The binder covers a patch of a Mucorineae sulfhydryl oxidase where a loop runs between two helices, a surface dotted with charged side chains. All structures and outcomes here are computed rather than measured.

Target sequence: MTTQEKTNWQKENCPVDVEQLGRATWTLLHTAAAYYPDRPAPSQMESMRAFMTSIMEHYPCFGEEFKMYLEQEPVRVGNRKKLSAWLCRQHNKVNEKLGKPTFDCSLVFDRWLQGINKACEQ

Starting minibinder, 91 residues: MSAKELFEEFKSALERANGRLTQSVLKKIQAIADEAESKEAVGFLEEAISFIESKISRGESFAGLSRSQLEEILVILSNLHSEEKEILKSQ

Predicted complex (target, then binder):
């Protein structure tokens, strides 16, 4: 079995490892934030606050310090810009803790909605 | 909601807290600004900051809150104000 064949088989047949789970989770959250309304209804705000708070508090890859991040900076749900910026800041706190590079939060919509260049076109 | 209505909600939240600056109260303050249009939020935050600064400079309490609690609120208000102003600039 080639390395590529084993990797494909594992993707289809095995539980994700913690790193794959983390990447998938950040992709889901950032995408949800990027498509969040510019002018959400009150019920949309309530729903998104509950969703982000619950998944961020209970996500198994995050430690006790992540609960502290949420207490220091409660989720912002007032519009798409506020939510996306907030999520980016939390992601950067995690990256800094892990010794990874941080992301420029002014570019969050380029990264998660619009694409940074033509190579992202489907 | 208008900036004046948001400011009255802010004062009410602190009065209901009656000297107990819990995380729930701090989250309520954040939510008042978060859920508002940025223009109104900026107006609210400027009035709230001025109000809290006046209490601190005069050595007065408000709603049973100590000087250190008022200073903590001021930090939160100032951080929210900075973000709301940046959002307004980008519009």
């Amino acid at each position: 079995m080639t390395t590529q064949e084993k990797t494909n088989w594992q993707k289809e047949n095995c539980p994700v490892d913690v790193e794959q789970l983390g990447r998938a989770t950040w992709t889901l959250l950032h995408t949800a934030a990027a498509y969040y309304p510019d002018r959400p209804a009150p019920s949309q705000m309530e729903s998104m606050r509950a969703f982000m708070t619950s998944i961020m508090e209970h996500y198994p890859c995050f430690g006790e310090e992540f609960k502290m991040y949420l207490e220091q900076e409660p989720v912002r749900v007032g519009n798409r810009k506020k939510l996306s910026a907030w999520l980016c800041r939390q992601h950067n706190k995690v990256n800094e803790k892990l010794g990874k590079p941080t992301f420029d939060c002014s570019l969050v919509f380029d990264r998660w909605l619009q694409g940074i260049n033509k190579a992202c076109e489907q | 909601m208008s900036a004046k209505e948001l400011f009255e909600e802010f004062k009410s939240a602190l009065e209901r807290a009656n000297g107990r600056l819990t995380q729930s109260v701090l989250k309520k303050i954040q939510a008042i600004a978060d859920e508002a249009e940025s223009k109104e939020a900026v107006g609210f935050l400027e009035e709230a900051i001025s109000f809290i600064e006046s209490k601190i400079s005069r050595g007065e309490s408000f709603a049973g809150l100590s000087r250190s609690q008022l200073e903590e609120i001021l930090v939160i208000l100032s951080n929210l104000h900075s973000e709301e102003k940046e959002i307004l600039k980008s519009q």

The binder's second and fourth helices face the target's E71 to R89 stretch and nearby R49. Changes always refer to the binder, and each trial is compared with the current lead, initially the starting design.

The first trial is E72H, at a fourth-helix position with no steady target contact. When it is applied, contact with the target should persist about unchanged. The histidine finds no partner either, and the change is set aside.

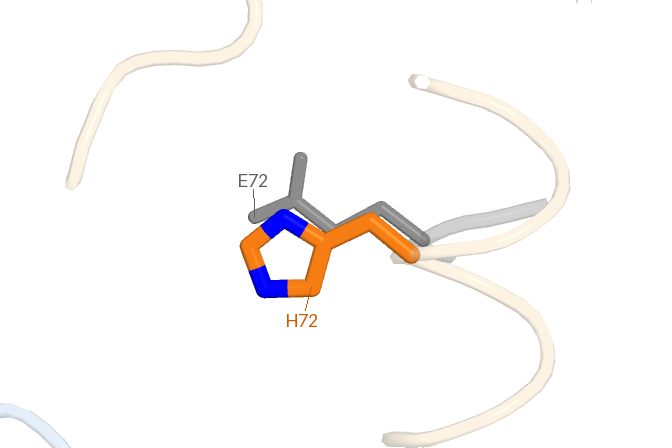
E72H, with no target residue close enough to draw; close-ups show old side chains in gray, new ones in orange and target residues in blue. Throughout, dashed lines are the polar contacts of just the one model drawn; the description keeps to bonds found in a majority of the models.

Next comes E9R/K27D/D34E. E9, in the first helix, has no steady contact. In the second helix, K27 pairs with target E71 and rests on P74, while D34 forms salt bridges with target R49 and R76 and hydrogen bonds with V77, G78 and K82. The variant is predicted to perform far worse than the current lead. It has no reliable placement on the target. Disturbing the well-connected D34 is a plausible cause, but it is not isolated.

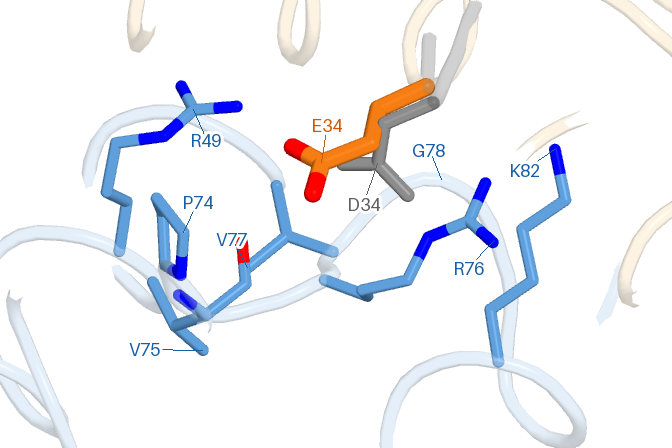
D34E, overlaid on the earlier pose, with target R49, R76 and K82.

L80A trims a fourth-helix leucine that only grazes target R76. This variant is modelled to bind worse. Alanine makes no steady contact, and although new bonds form elsewhere, binder Q23 and Q30 lose backbone hydrogen bonds to target E71 and P74. The cost may therefore be indirect.

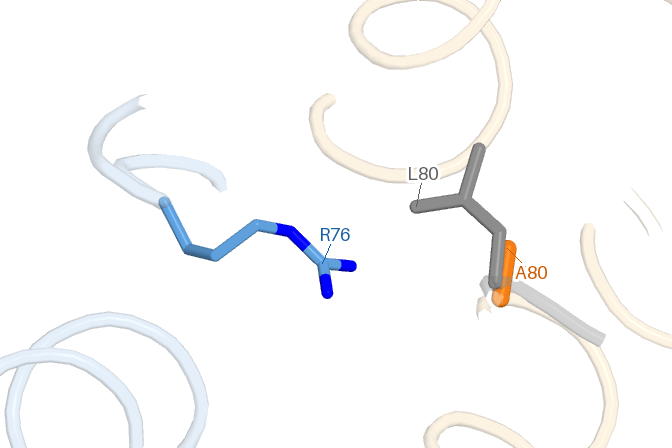
L80A beside target R76.

K27E/Q30H/E72H alters the lysine paired with target E71, a second-helix glutamine bonded to the backbone of target P74 and V75, and the contact-free E72. Affinity is estimated to be higher, making this the current lead. E27 and H30 both lie against target P74, their predecessors' polar bonds gone, and H72 remains unpartnered. Since E72H alone was neutral, the gain probably comes from the other two, perhaps through a better fit around the proline.

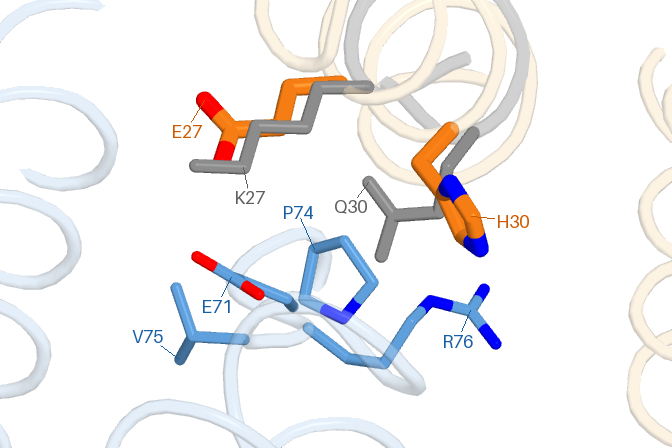
Q30H and K27E with target E71, P74, V75 and R76.

In A33M/D34E/E83D, second-helix A33 brushes target R76 and K82, and D34 holds R76 and the adjoining loop. E83, in the fourth helix, pairs with target R76 and R89 but lies near the like-charged E73. The variant is expected to bind far worse, and no dependable pose emerges. Longer side chains at 33 and 34 may crowd the loop, though the three effects cannot be separated.

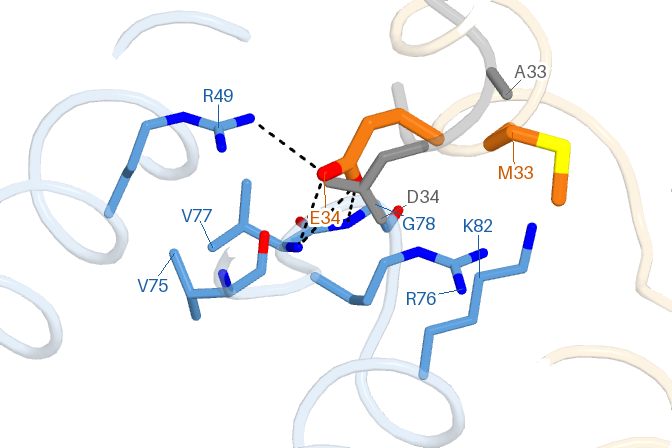
D34E and A33M with target R76, V77, G78 and K82.

D34Q/E35Q/E84Q turns three acids into amides. D34 pairs with target R76, its neighbor E35 with R49, and fourth-helix E84 with R76 and K82. With these changes, contact should weaken sharply. The binder finds no convincing position, plausibly because neutral amides cannot replace several salt bridges to a basic patch.

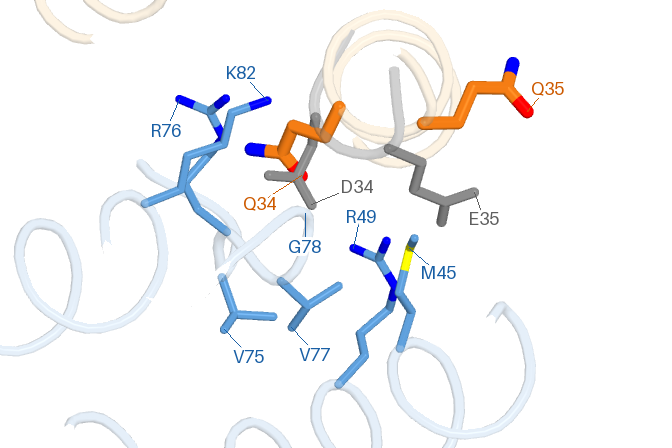
D34Q and E35Q, overlaid on the earlier pose, with target M45, R49, R76 and K82.

A36L enlarges a loop residue whose backbone hydrogen bonds to target K82. The variant is predicted to perform worse than the current lead. Leucine only skims K82, and the backbone bonds to it from both 36 and D34 disappear, suggesting that bulk unsettles this turn.

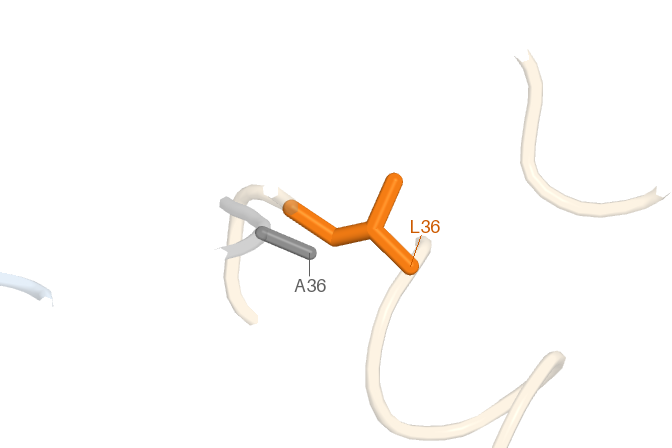
A36L, with no target residue close enough to draw.

D34R reverses the charge of the aspartate that holds target R76, V77, G78 and K82. Modelled binding is far worse, with no reliable pose. This single change isolates position 34: a long, positive side chain probably both crowds the loop and repels R76 and K82.

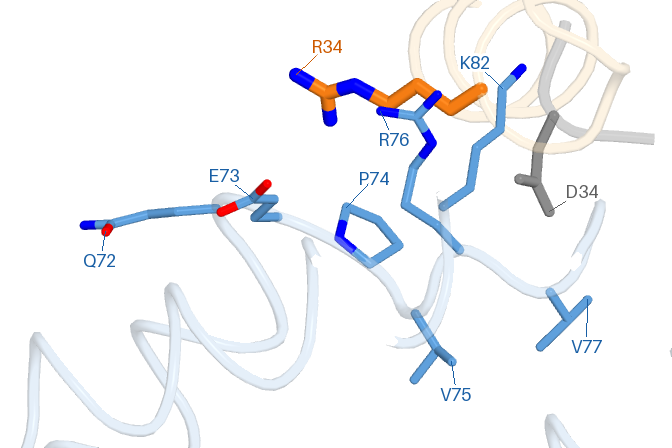
D34R with target R76, V77 and K82.

R58G removes a third-helix side chain with no steady target contact. Affinity is estimated to be close to that of the current lead, which stays. Glycine makes no contact either, as fits a position outside the interface.

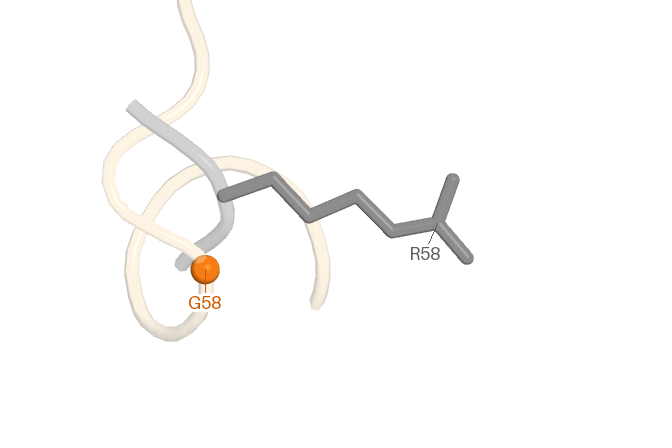
R58G, with no target residue close enough to draw.

E83D alone shortens the acid that bridges target R76 and R89 near E73. The variant is predicted to bind better and becomes the current lead. Aspartate keeps both salt bridges without approaching E73, which probably relieves repulsion. The pose also shifts, bringing binder Q23 and L26 onto target P74 and H30 onto R76. A helpful change can thus be hidden in a losing combination, as this one was beside A33M and D34E.

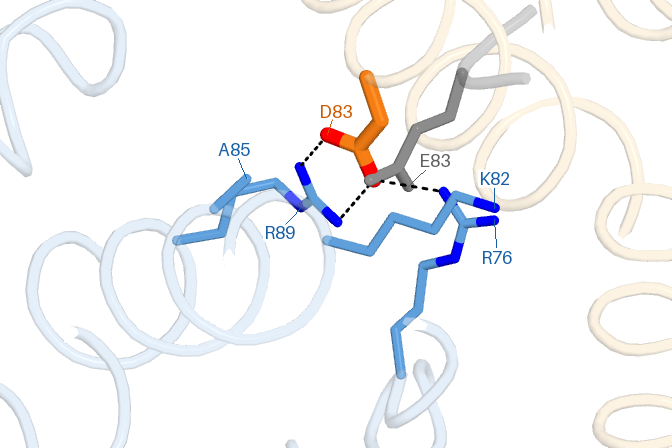
E83D with target R76, K82, A85 and R89.

L80A returns, with the leucine now pressed against target R76. This time contact should strengthen, and the variant becomes the current lead. Alanine only brushes R76, while binder E27 gains packing against target R49. The smaller residue may let the shifted binder settle. The same change was unfavorable earlier, so its effect depends on the surrounding design.

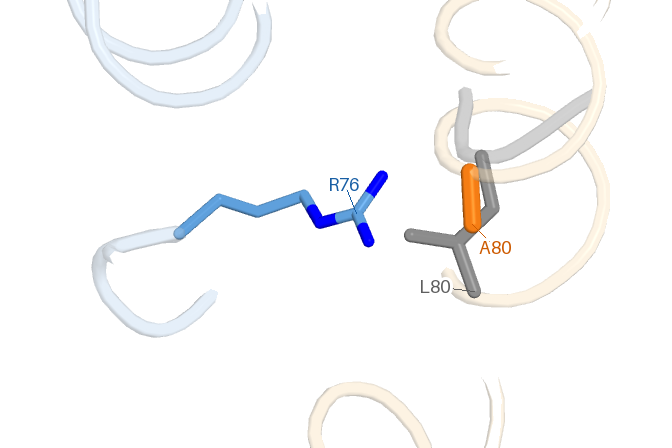
L80A and target R76.

H30G/A80L/I87L involves the histidine on target P74 and R76, the alanine near R76, and a fourth-helix isoleucine lying against target K81 and K82. The variant is predicted to perform far worse. G30 only grazes target R49, L80 meets R76 again, and L87 packs against K82 alone. Binder L26 and E27 also leave P74. Uncovering the proline and restoring bulk at 80 may both contribute.

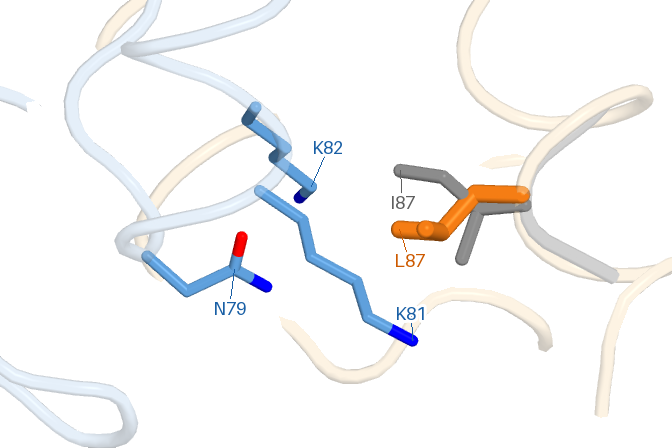
I87L, with the old binder overlaid on the new pose, beside target N79, K81 and K82.

D83I puts a hydrophobic residue in place of the acid paired with target R76 and R89. Modelled binding is about the same, so D83 stays. Isoleucine nestles against target R76, A85, W86 and R89. That packing, along with new backbone bonds from binder H30 and A33, seems to offset the lost salt bridges.

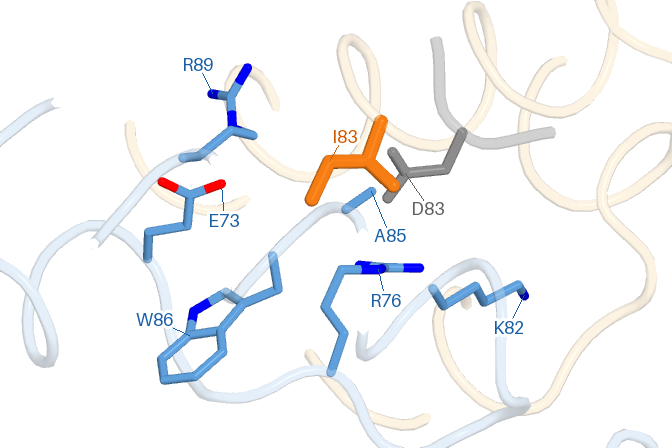
D83I with target R76, A85, W86 and R89.

H72Y alters a histidine that, in the current lead, now touches target Q72 and hydrogen bonds to its backbone. Affinity is estimated to be far lower. Yet tyrosine keeps both contacts and adds a bond to the backbone of target E71, so the contacts do not explain the drop.

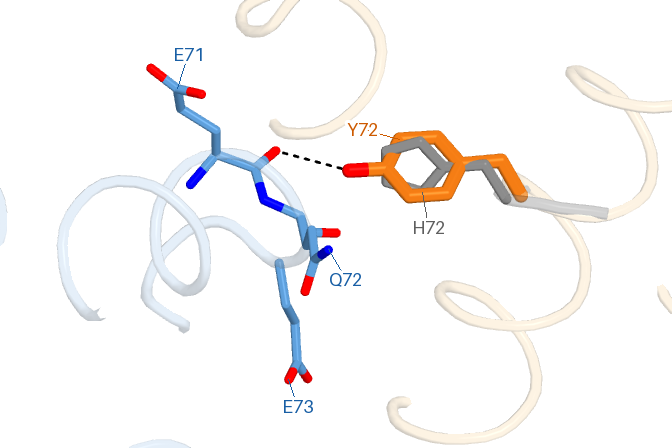
H72Y with target E71, Q72 and E73.

E27S shortens the glutamate that rests on target P74 and now forms a salt bridge with R49. The variant is expected to bind about as well, and E27 stays. Serine gives up the packing but hydrogen bonds to R49, suggesting that a charge is not essential here.

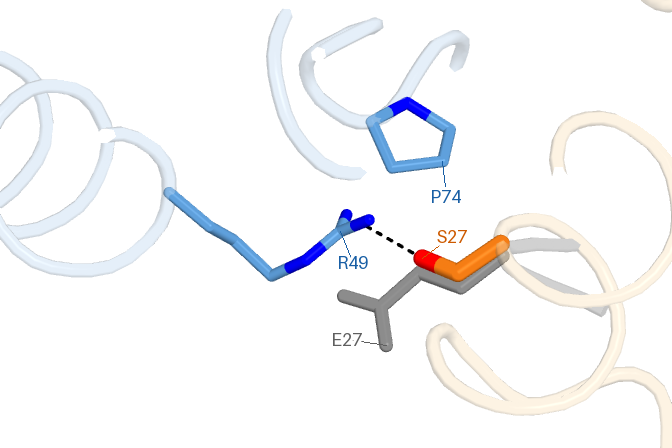
E27S with target R49 and P74.

D83Q places a longer, neutral side chain at the site that pairs with target R76 and R89. When it is applied, contact should weaken. Glutamine hydrogen bonds to target E73 and R76 but loses R89, and the pose shifts, pulling binder L26 off P74 and E27 off R49. It apparently supplies neither aspartate's salt bridges nor isoleucine's broad packing.

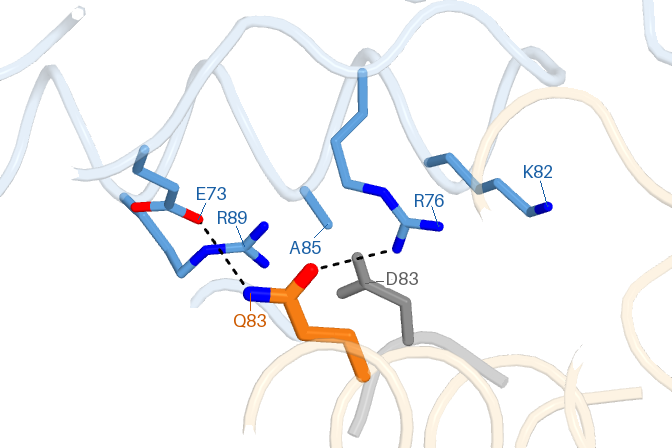
D83Q with target E73, R76 and R89.

A80K/E84K/I87L alters the alanine near target R76, the glutamate bridging R76 and K82, and the isoleucine on K81 and K82. The variant is predicted to perform far worse, with no trustworthy pose. Two new lysines facing a basic patch probably cause repulsion, though no change is isolated.

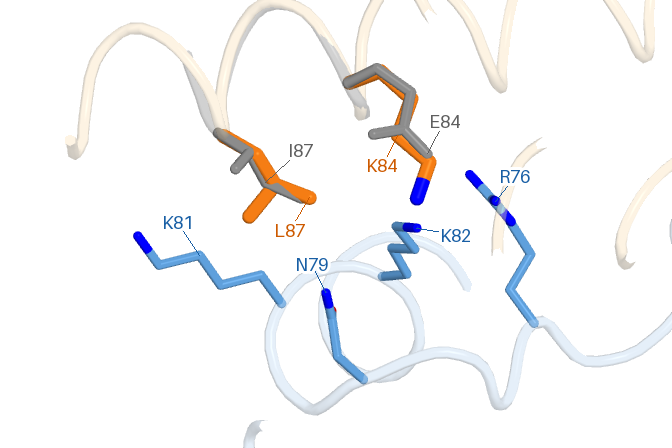
I87L and E84K, overlaid on the earlier pose, with target R76, N79, K81 and K82.

The best design carries K27E/Q30H/E72H/L80A/E83D. It has a confidently modelled interface and is predicted to bind far better than the start.

Final sequence: MSAKELFEEFKSALERANGRLTQSVLEKIHAIADEAESKEAVGFLEEAISFIESKISRGESFAGLSRSQLEHILVILSNAHSDEKEILKSQ

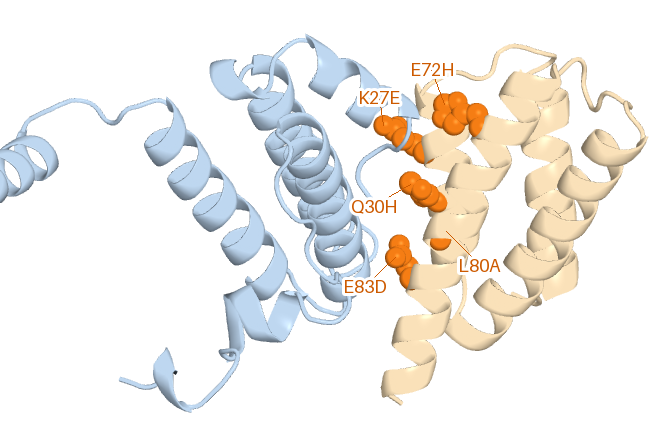
The final complex, with the target in pale blue, the binder in pale orange and side chains that differ from the start as orange spheres.

The predictions favor a binder that meets the target's R76, K82 and R89 with acids. They support aspartate at binder position 34 and glutamate at 84, though 84 was only changed in combination. Position 83 suits a compact residue, either aspartate for salt bridges or isoleucine for packing, over the longer glutamate or glutamine.

Around that charged core, the favored design covers target P74 with binder Q23, L26, E27 and H30, and rests I87 against target K81 and K82. Position 27 accepts glutamate or serine as a partner for target R49, and alanine suits 80 once the pose has shifted. The predictions argue against positive charge facing the basic patch, neutralizing its partner acids together, bulk at 36 and tyrosine at 72. Every variant that replaces D34 loses a reliable pose, making it the first residue to preserve.